# Changing a nanobody against bacterial cytidine deaminase

The target was a bacterial cytidine deaminase, an enzyme that converts cytidine to uridine. The site combined one face of an N-terminal helix with two neighbouring strands and the loop between them.

Target sequence: MIERFEPLLEAARAVTGEFPLSPDGLSAGGVGAAILTAGGNVYTGICIDVSCGIGFCAEHAAIAEMLKHRETQIVAVVAVCEEGVLPPCGRCREFMMQIDRRNADAEVMVAEDTVVKLGSLLPFYWNG

Starting nanobody: EVQLVESGGGLVQAGGSLRLSCVASGITLGNRFTAWYRQPPGNERDWVATIHRGQTYYADSVKGRFTVSRDNAKNTLYLQMNSLEPEDTATYYCWDGANDIWGQGTLVTVSS

Structure prediction before any mutation:
């Protein structure tokens, strides 16, 4: 465990917990995420697992709230499920990079003992 | 320059209480993501408690006994420690997450 990430990890865990949305197979909350901004704020989100291409990742929800407060620069991000830390999917990597190029330096926890920079997970984003 | 300065440590008997303070300068704590850690003698630093915008989180080992809080008028983070146990003996540090800055620490010794 990387100790300096434990506070952010705990913020993500606090919102994690899968629950059903309707009968049979639709759910939310199996993944929780926390994002720390350069402004010193933390935003959290949960995943939404629904059909017809509607659902989105926990990181998307956290980013949406961050943007609502007009912040774009991420310092650290983590996502977790019941089994542990999850690396961000490709869509989330692109999302973070597209909102602020400085996010190439954001620290991303990809495993309980491993933190990398976003730029190493996406060395060439869609327009770069 | 951002600085964090802890105080309030000392010697206390098991079952006793202490309140630690962390005064910030160079930043306004406000709603910032800040935390308390502790380093027991000869061991690695462990997370203790976190506060952000009024949300608080605690390590299992201190839950129910410790309370983190903040006084924005004094730009100060607090850790109220109750029902202290000898295993709580450590140097306690405050931490600002976004800047990754630590204070110098304050020693708490709990005797049996």
């Amino acid at each position: 465990m990387i100790e300096r990430f434990e506070p952010l990890l705990e913020a993500a865990r606090a919102v994690t917990g899968e629950f059903p949305l309707s009968p049979d197979g639709l759910s939310a909350g199996g993944v929780g995420a926390a994002i720390l901004t350069a402004g010193g704020n933390v935003y959290t989100g949960i995943c939404i697992d629904v059909s017809c291409g509607i659902g989105f990742c926990a990181e998307h929800a956290a980013i949406a709230e961050m943007l609502k407060h007009r912040e774009t620069q991420i310092v650290a991000v983590v996502a977790v499920c019941e089994e542990g830390v999850l690396p961000p999917c490709g869509r989330c990597r692109e999302f973070m990079m597209q909102i602020d190029r400085r996010n190439a330096d954001a620290e991303v926890m990809v495993a309980e003992d491993t933190v990398v920079k976003l730029g190493s997970l996406l060395p060439f984003y869609w327009n770069g | 320059e951002v600085q964090l300065v802890e105080s309030g440590g000392g010697l206390v008997q098991a079952g006793g209480s202490l309140r630690l303070s962390c005064v910030a300068s160079g930043i306004t704590l406000g709603n910032r993501f800040t935390a308390w850690y502790r380093q027991p003698p000869g061991n690695e630093r462990d997370w203790v408690a976190t506060i952000h915008r009024g949300q608080t989180y605690y390590a299992d080992s201190v839950k129910g006994r410790f309370t983190v809080s903040r006084d924005n008028a004094k730009n100060t983070l607090y850790l109220q420690m109750n029902s202290l146990e000898p295993e709580d003996t450590a140097t306690y540090y405050c931490w600002d997450g976004a800047n990754d800055i630590w204070g110098q620490g304050t020693l708490v010794t709990v005797s049996s």

All structures and binding outcomes here came from computational prediction, with nothing measured. Numbering runs sequentially along each chain and follows no antibody scheme.

On the target, the helix presented Glu3, Arg4, Glu6, Pro7, Glu10, Ala11 and Ala14, while the strands and loop supplied Leu36 through Val42, plus Val75. Each trial changed the nanobody and was compared with the reference, the best design up to that point.

## Trial 1: Arg32 to Leu and Asp100 to Thr

Arg32, in CDR1, hydrogen-bonded to the backbone of target Gly39, while Asp100, in CDR3, only grazed target Arg4. With both changed, the nanobody was predicted to bind far worse, and the pair was dropped. No reliable bound structure emerged. Leucine's side chain cannot donate a hydrogen bond, a plausible cause, but this trial could not separate the changes.

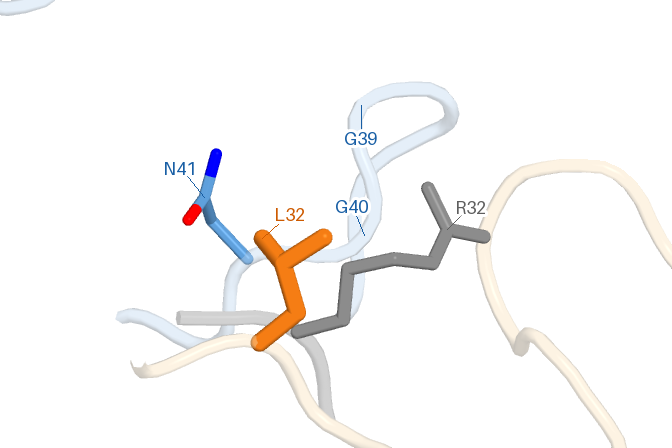
Binder Arg32 to Leu near target Gly39, Gly40 and Asn41, with the old side chain gray, the new one orange and target residues blue. These views use one predicted model apiece and draw its polar contacts as dashes; only those that persist from model to model count as bonds in the text.

## Trial 2: Arg53 to Gly

Arg53, in CDR2, brushed target Val42, Tyr43 and Glu65. The glycine variant was predicted to bind better and became the reference. Gly53 made no lasting target contact, so the contacts did not explain the gain. Perhaps a long, flexible side chain cost more to accommodate than it returned.

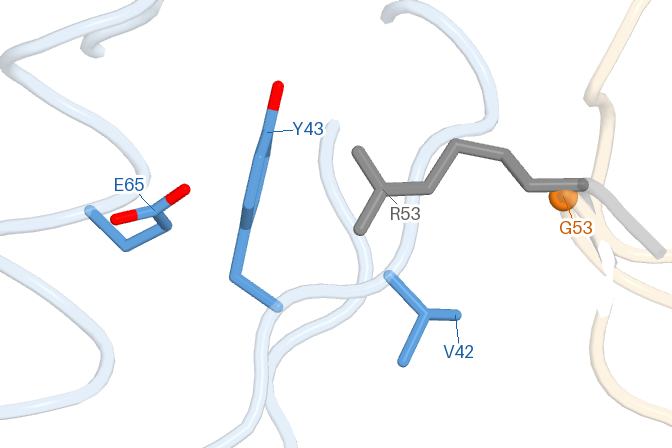
Binder Arg53 to Gly near target Val42, Tyr43 and Glu65.

## Trial 3: Gly97 to Ile

Gly97, in CDR3, lay at the edge of target Leu36. Isoleucine was predicted to destabilize the complex greatly and was rejected.

Ile97 pressed against target Arg4, Pro7 and Leu36 and made a backbone hydrogen bond to Arg4. However, binder Tyr37 and Trp95 both lost their packing against Pro7. The added bulk probably displaced better contacts than it created.

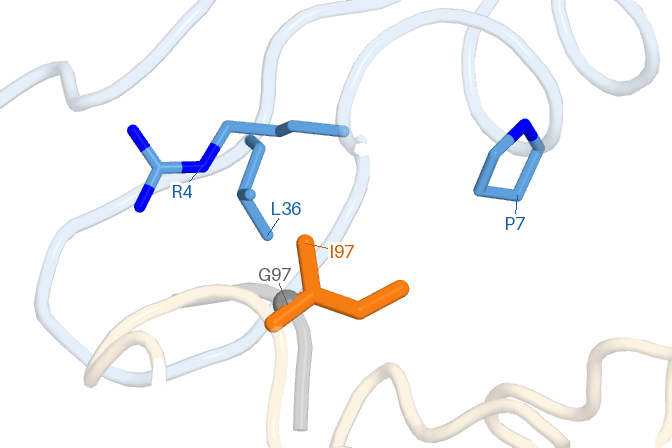
Binder Gly97 to Ile near target Arg4, Pro7 and Leu36.

## Trial 4: Phe33 to Leu

Phe33, in CDR1, covered target Pro7, Leu8, Leu36 and Val42, and its backbone hydrogen-bonded to that of Gly40. Leucine was predicted to bind more tightly and was carried forward. It kept all these contacts except Leu8, suggesting that a smaller aliphatic group fitted this hydrophobic patch more comfortably than a ring.

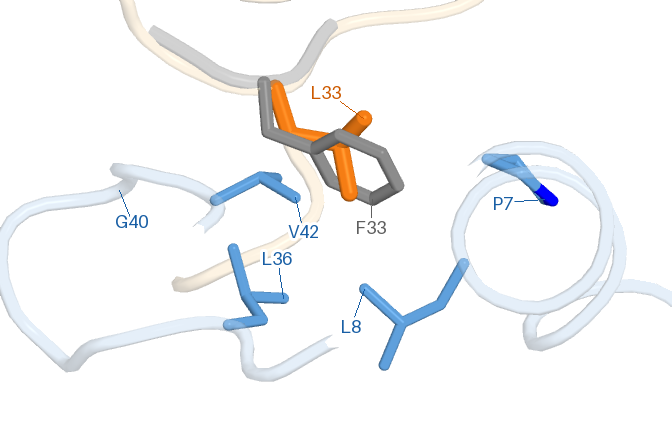
Binder Phe33 to Leu near target Pro7, Leu8, Leu36, Gly40 and Val42.

## Trial 5: Arg32 to His

In this reference, Arg32 bonded to the target's Gly39 backbone and also rested against Gly40. The histidine variant was expected to be a much weaker binder, so arginine stayed. His32 still met Gly40 but lost the hydrogen bond, probably for lack of reach.

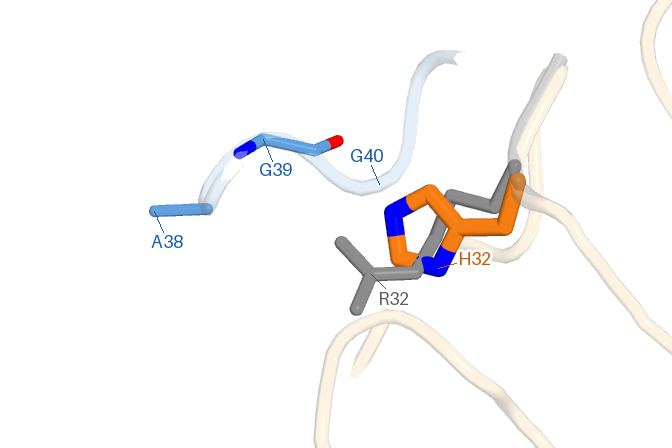
Binder Arg32 to His near target Ala38, Gly39 and Gly40.

## Trial 6: Asp100 to Asn

Asp100 had only a glancing contact with target Arg4. Asparagine left predicted binding about the same and was not adopted. The faint contact persisted, so the negative charge seemed unimportant. This cast suspicion on Leu32 in trial 1, although Thr100 was never tested alone.

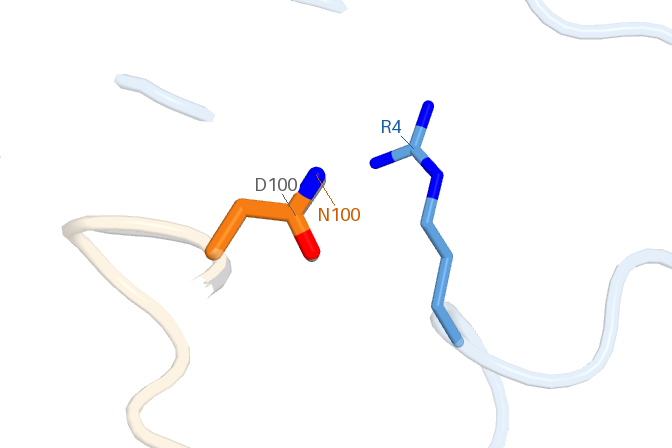
Binder Asp100 to Asn near target Arg4.

## Trial 7: Leu29 to Ile

Leu29, in CDR1, had no persistent contact with the target. The isoleucine variant was predicted to bind about equally well, and the reference stood. Ile29 also stayed off the interface, where a conservative swap had little to affect.

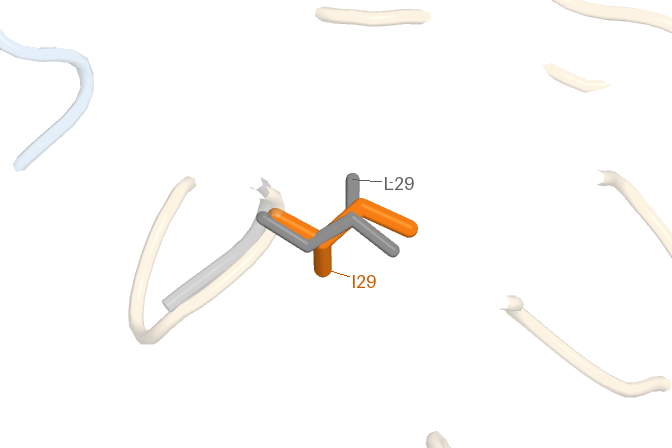
Binder Leu29 to Ile, with no target residue close enough to draw.

## Trial 8: Arg32 to Gly

This change removed the side chain that reached target Gly39 and Gly40. The variant was predicted to bind more weakly and was discarded. Gly32 merely skimmed Gly40, and a new salt bridge from binder Arg45 to target Glu3 apparently did not make up for the missing hydrogen bond. The contacts left it unclear why glycine cost less than histidine.

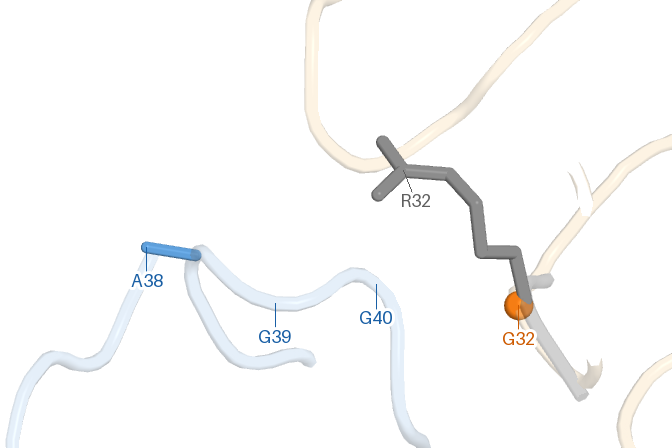
Binder Arg32 to Gly near target Ala38, Gly39 and Gly40.

## Trial 9: His52 to Tyr and Gly97 to Ser

His52, in CDR2, leaned on target Val42, and Gly97 just reached Leu36. The combination was predicted to bind worse and was not kept. Tyr52 contacted target Ala11 as well as Val42, and Ser97 remained marginal, but binder Leu33 lost Leu36. Either larger residue might have disturbed that packing.

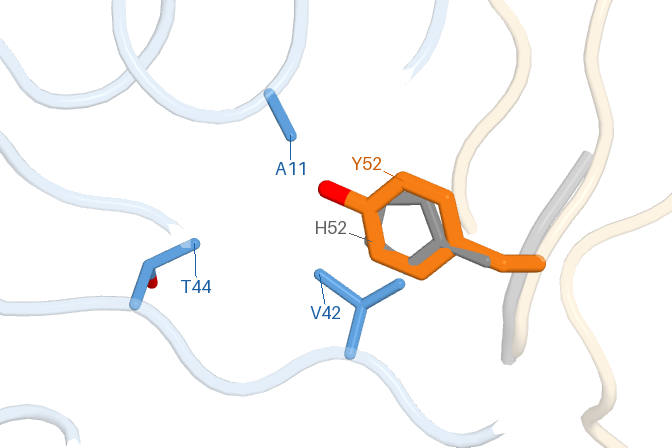
Binder His52 to Tyr near target Ala11, Val42 and Thr44.

## Trial 10: Ala98 to Val

Ala98, in CDR3, lightly touched target Leu36, Thr37, Ala38, Gly40 and Val75. Valine was predicted to destabilize the complex, so alanine remained. Val98 settled against Ala38 and Gly40, while binder Arg32 lost its hold on Gly39 and Gly40. The branched side chain likely crowded the arginine off the loop.

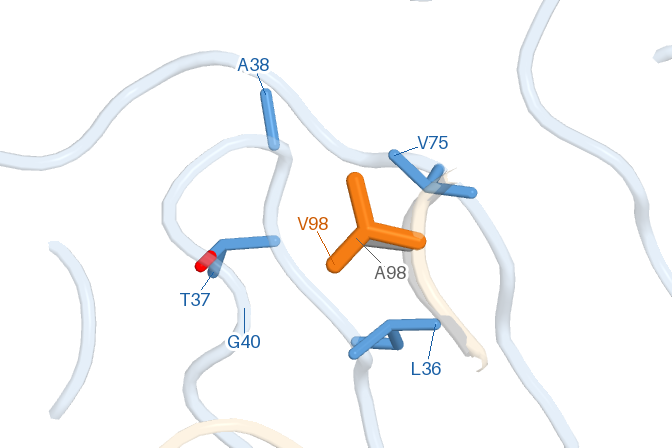
Binder Ala98 to Val near target Leu36, Thr37, Ala38, Gly40 and Val75.

## Trial 11: Arg32 to Glu

This change reversed the charge of the residue contacting target Gly39 and Gly40. The variant was predicted to bind far more weakly and was dropped. It had no dependable docking position. A carboxylate cannot donate a hydrogen bond to a backbone carbonyl and may be repelled by one, a likely explanation.

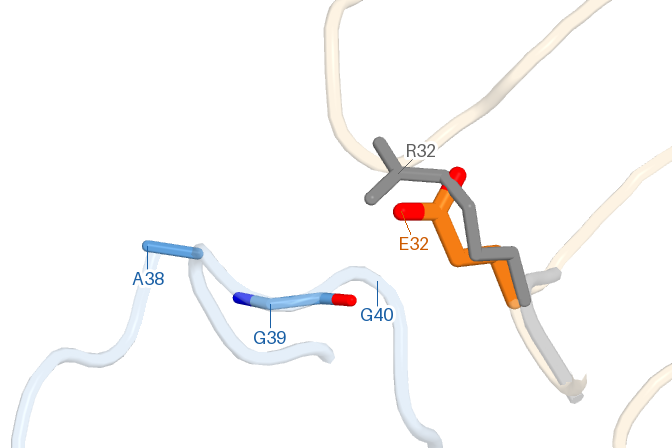
Binder Arg32 to Glu, laid onto the reference pose, near target Ala38, Gly39 and Gly40.

## Trial 12: Leu33 to Lys

Leu33 sat against target Pro7, Leu36 and Val42, with its backbone bonded to Gly40. With lysine, the nanobody was expected to be a far weaker binder, and leucine stayed. The variant could not be placed with confidence, presumably because burying a charge among nonpolar residues is costly.

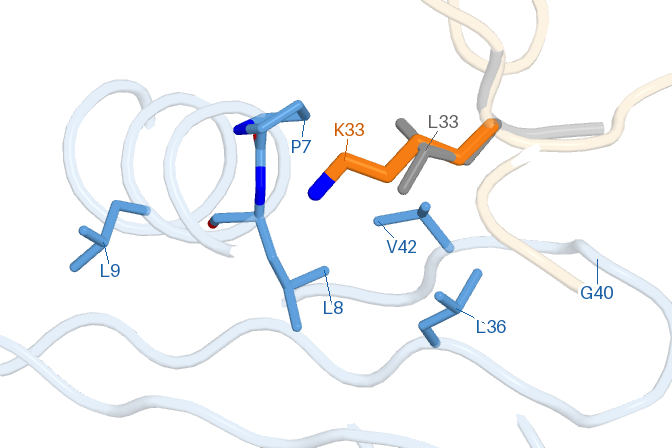
Binder Leu33 to Lys, laid onto the reference pose, near target Pro7, Leu8, Leu9, Leu36, Gly40 and Val42.

## Trial 13: Thr50 to Ser and Gln55 to Asn

In CDR2, Thr50 touched target Pro7, while Gln55 had no regular partner on the target. Together the changes were predicted to stabilize the complex, and both entered the reference.

Ser50 still met Pro7, and Asn55 stayed clear of the target. Binder Ala98 gained packing against target Ala38, while binder Tyr57 lost Ala14. Removing a methyl group beside Pro7 may have eased the fit, but neither change could be credited alone.

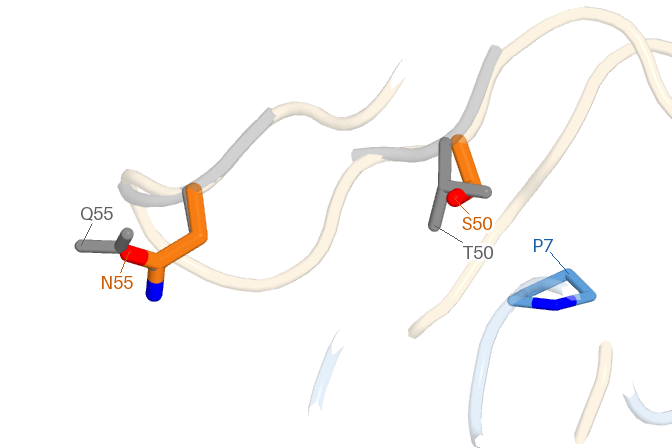
Binder Thr50 to Ser and Gln55 to Asn, with target Pro7.

## Trial 14: Tyr57 to Phe

Tyr57, in CDR2, lay over target Glu10 and Ala11. Predicted binding was essentially unchanged with phenylalanine, so tyrosine was retained. Phe57 kept those contacts and added Ala14, and binder His52 reached Ala11. The ring seemed to do the work, with the hydroxyl dispensable.

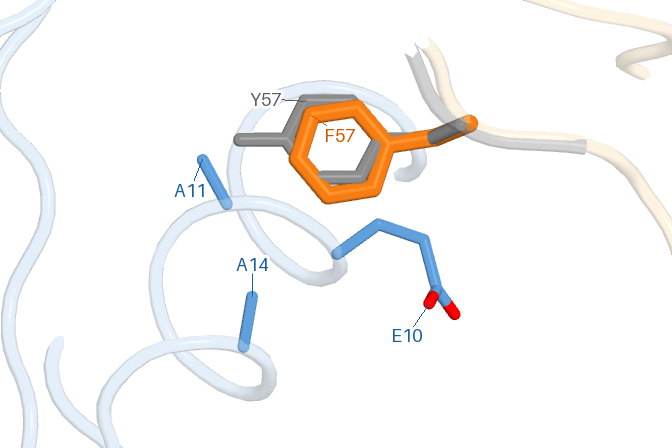
Binder Tyr57 to Phe near target Glu10, Ala11 and Ala14.

## Trial 15: His52 to Met and Trp95 to Ile

His52 contacted target Val42, and Trp95, in CDR3, covered Arg4 and Pro7. The pair was predicted to bind much worse and was rejected.

Met52 spread across target Pro7, Ala11 and Val42, but Ile95 made no lasting contact. Binder Tyr37 lost Pro7 and binder Trp47 lost its backbone bond to Glu3, while new polar contacts formed with Glu3 and Arg4. Losing the broad indole ring may have let the helix shift, though Met52 could also have contributed.

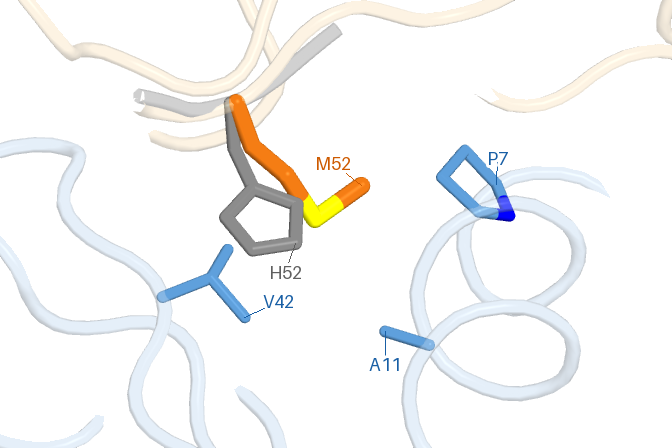
Binder His52 to Met near target Pro7, Ala11 and Val42.

## Trial 16: Leu33 to Arg

Leu33 still filled the space among target Pro7, Leu36 and Val42. Arginine was predicted to destabilize the complex severely and was set aside. As with lysine, no trustworthy binding arrangement appeared, again suggesting that this patch excluded long, positively charged side chains.

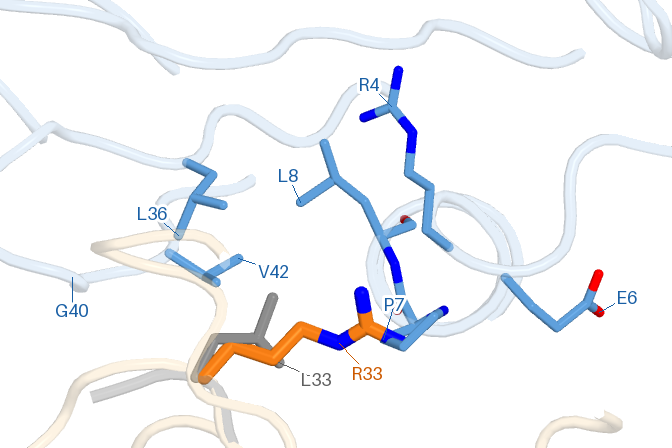
Binder Leu33 to Arg, laid onto the reference pose, near target Arg4, Glu6, Pro7, Leu8, Leu36, Gly40 and Val42.

## Trial 17: Ala98 to Gln

Ala98 now nestled against target Ala38. The glutamine variant was expected to be a weaker binder and was not carried forward.

Gln98 hydrogen-bonded to the Ala38 backbone and contacted Gly39 and Gly40. On the helix side, binder Tyr37 lost Pro7 and binder Trp47 lost its bond to Glu3. As with valine, extra bulk seemed to gain local contacts at the expense of established ones.

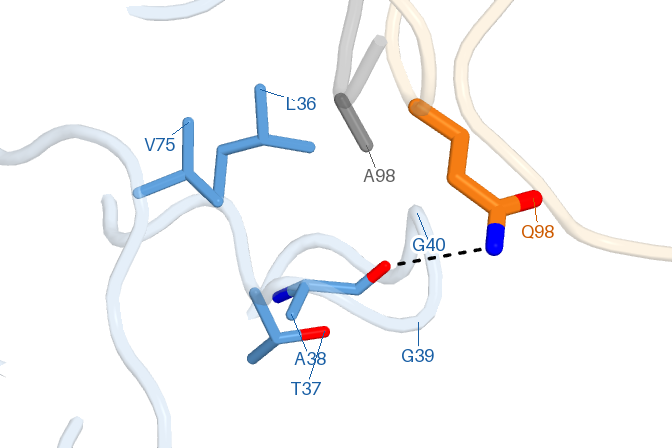
Binder Ala98 to Gln near target Leu36, Thr37, Ala38, Gly39, Gly40 and Val75.

## The final design and what this target wants

The best design came from trial 13 and carried Phe33 to Leu, Thr50 to Ser, Arg53 to Gly and Gln55 to Asn. It was predicted to bind far better than the start, with a confidently modelled interface.

Final nanobody: EVQLVESGGGLVQAGGSLRLSCVASGITLGNRLTAWYRQPPGNERDWVASIHGGNTYYADSVKGRFTVSRDNAKNTLYLQMNSLEPEDTATYYCWDGANDIWGQGTLVTVSS

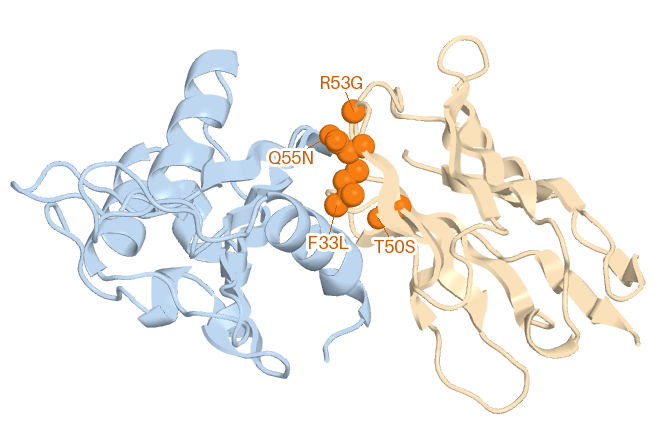
The final complex, with the target pale blue, the binder pale orange and side chains that differ from the start as orange spheres.

At the target's loop and strands, the predictions favored Arg32, a long hydrogen-bond donor reaching the Gly39 backbone, and Leu33, a medium-sized hydrophobe among Pro7, Leu36 and Val42. Binder His52 also covered Val42, and its replacements were tested only in pairs.

Along the helix, the modelled interface relied on aromatic surfaces. Binder Tyr37, Trp47 and Trp95 surrounded target Pro7 together with the small Ser50, although Tyr37 and Trp47 were never varied. Either tyrosine or phenylalanine at binder position 57 served over target Glu10 and Ala11.

The predictions favored keeping binder Gly97 and Ala98 small and preferred glycine to arginine at position 53. They disfavored replacing Arg32, putting a positive charge at position 33, and adding bulk whose new contacts cost the existing hold on the target's Pro7 or Gly39.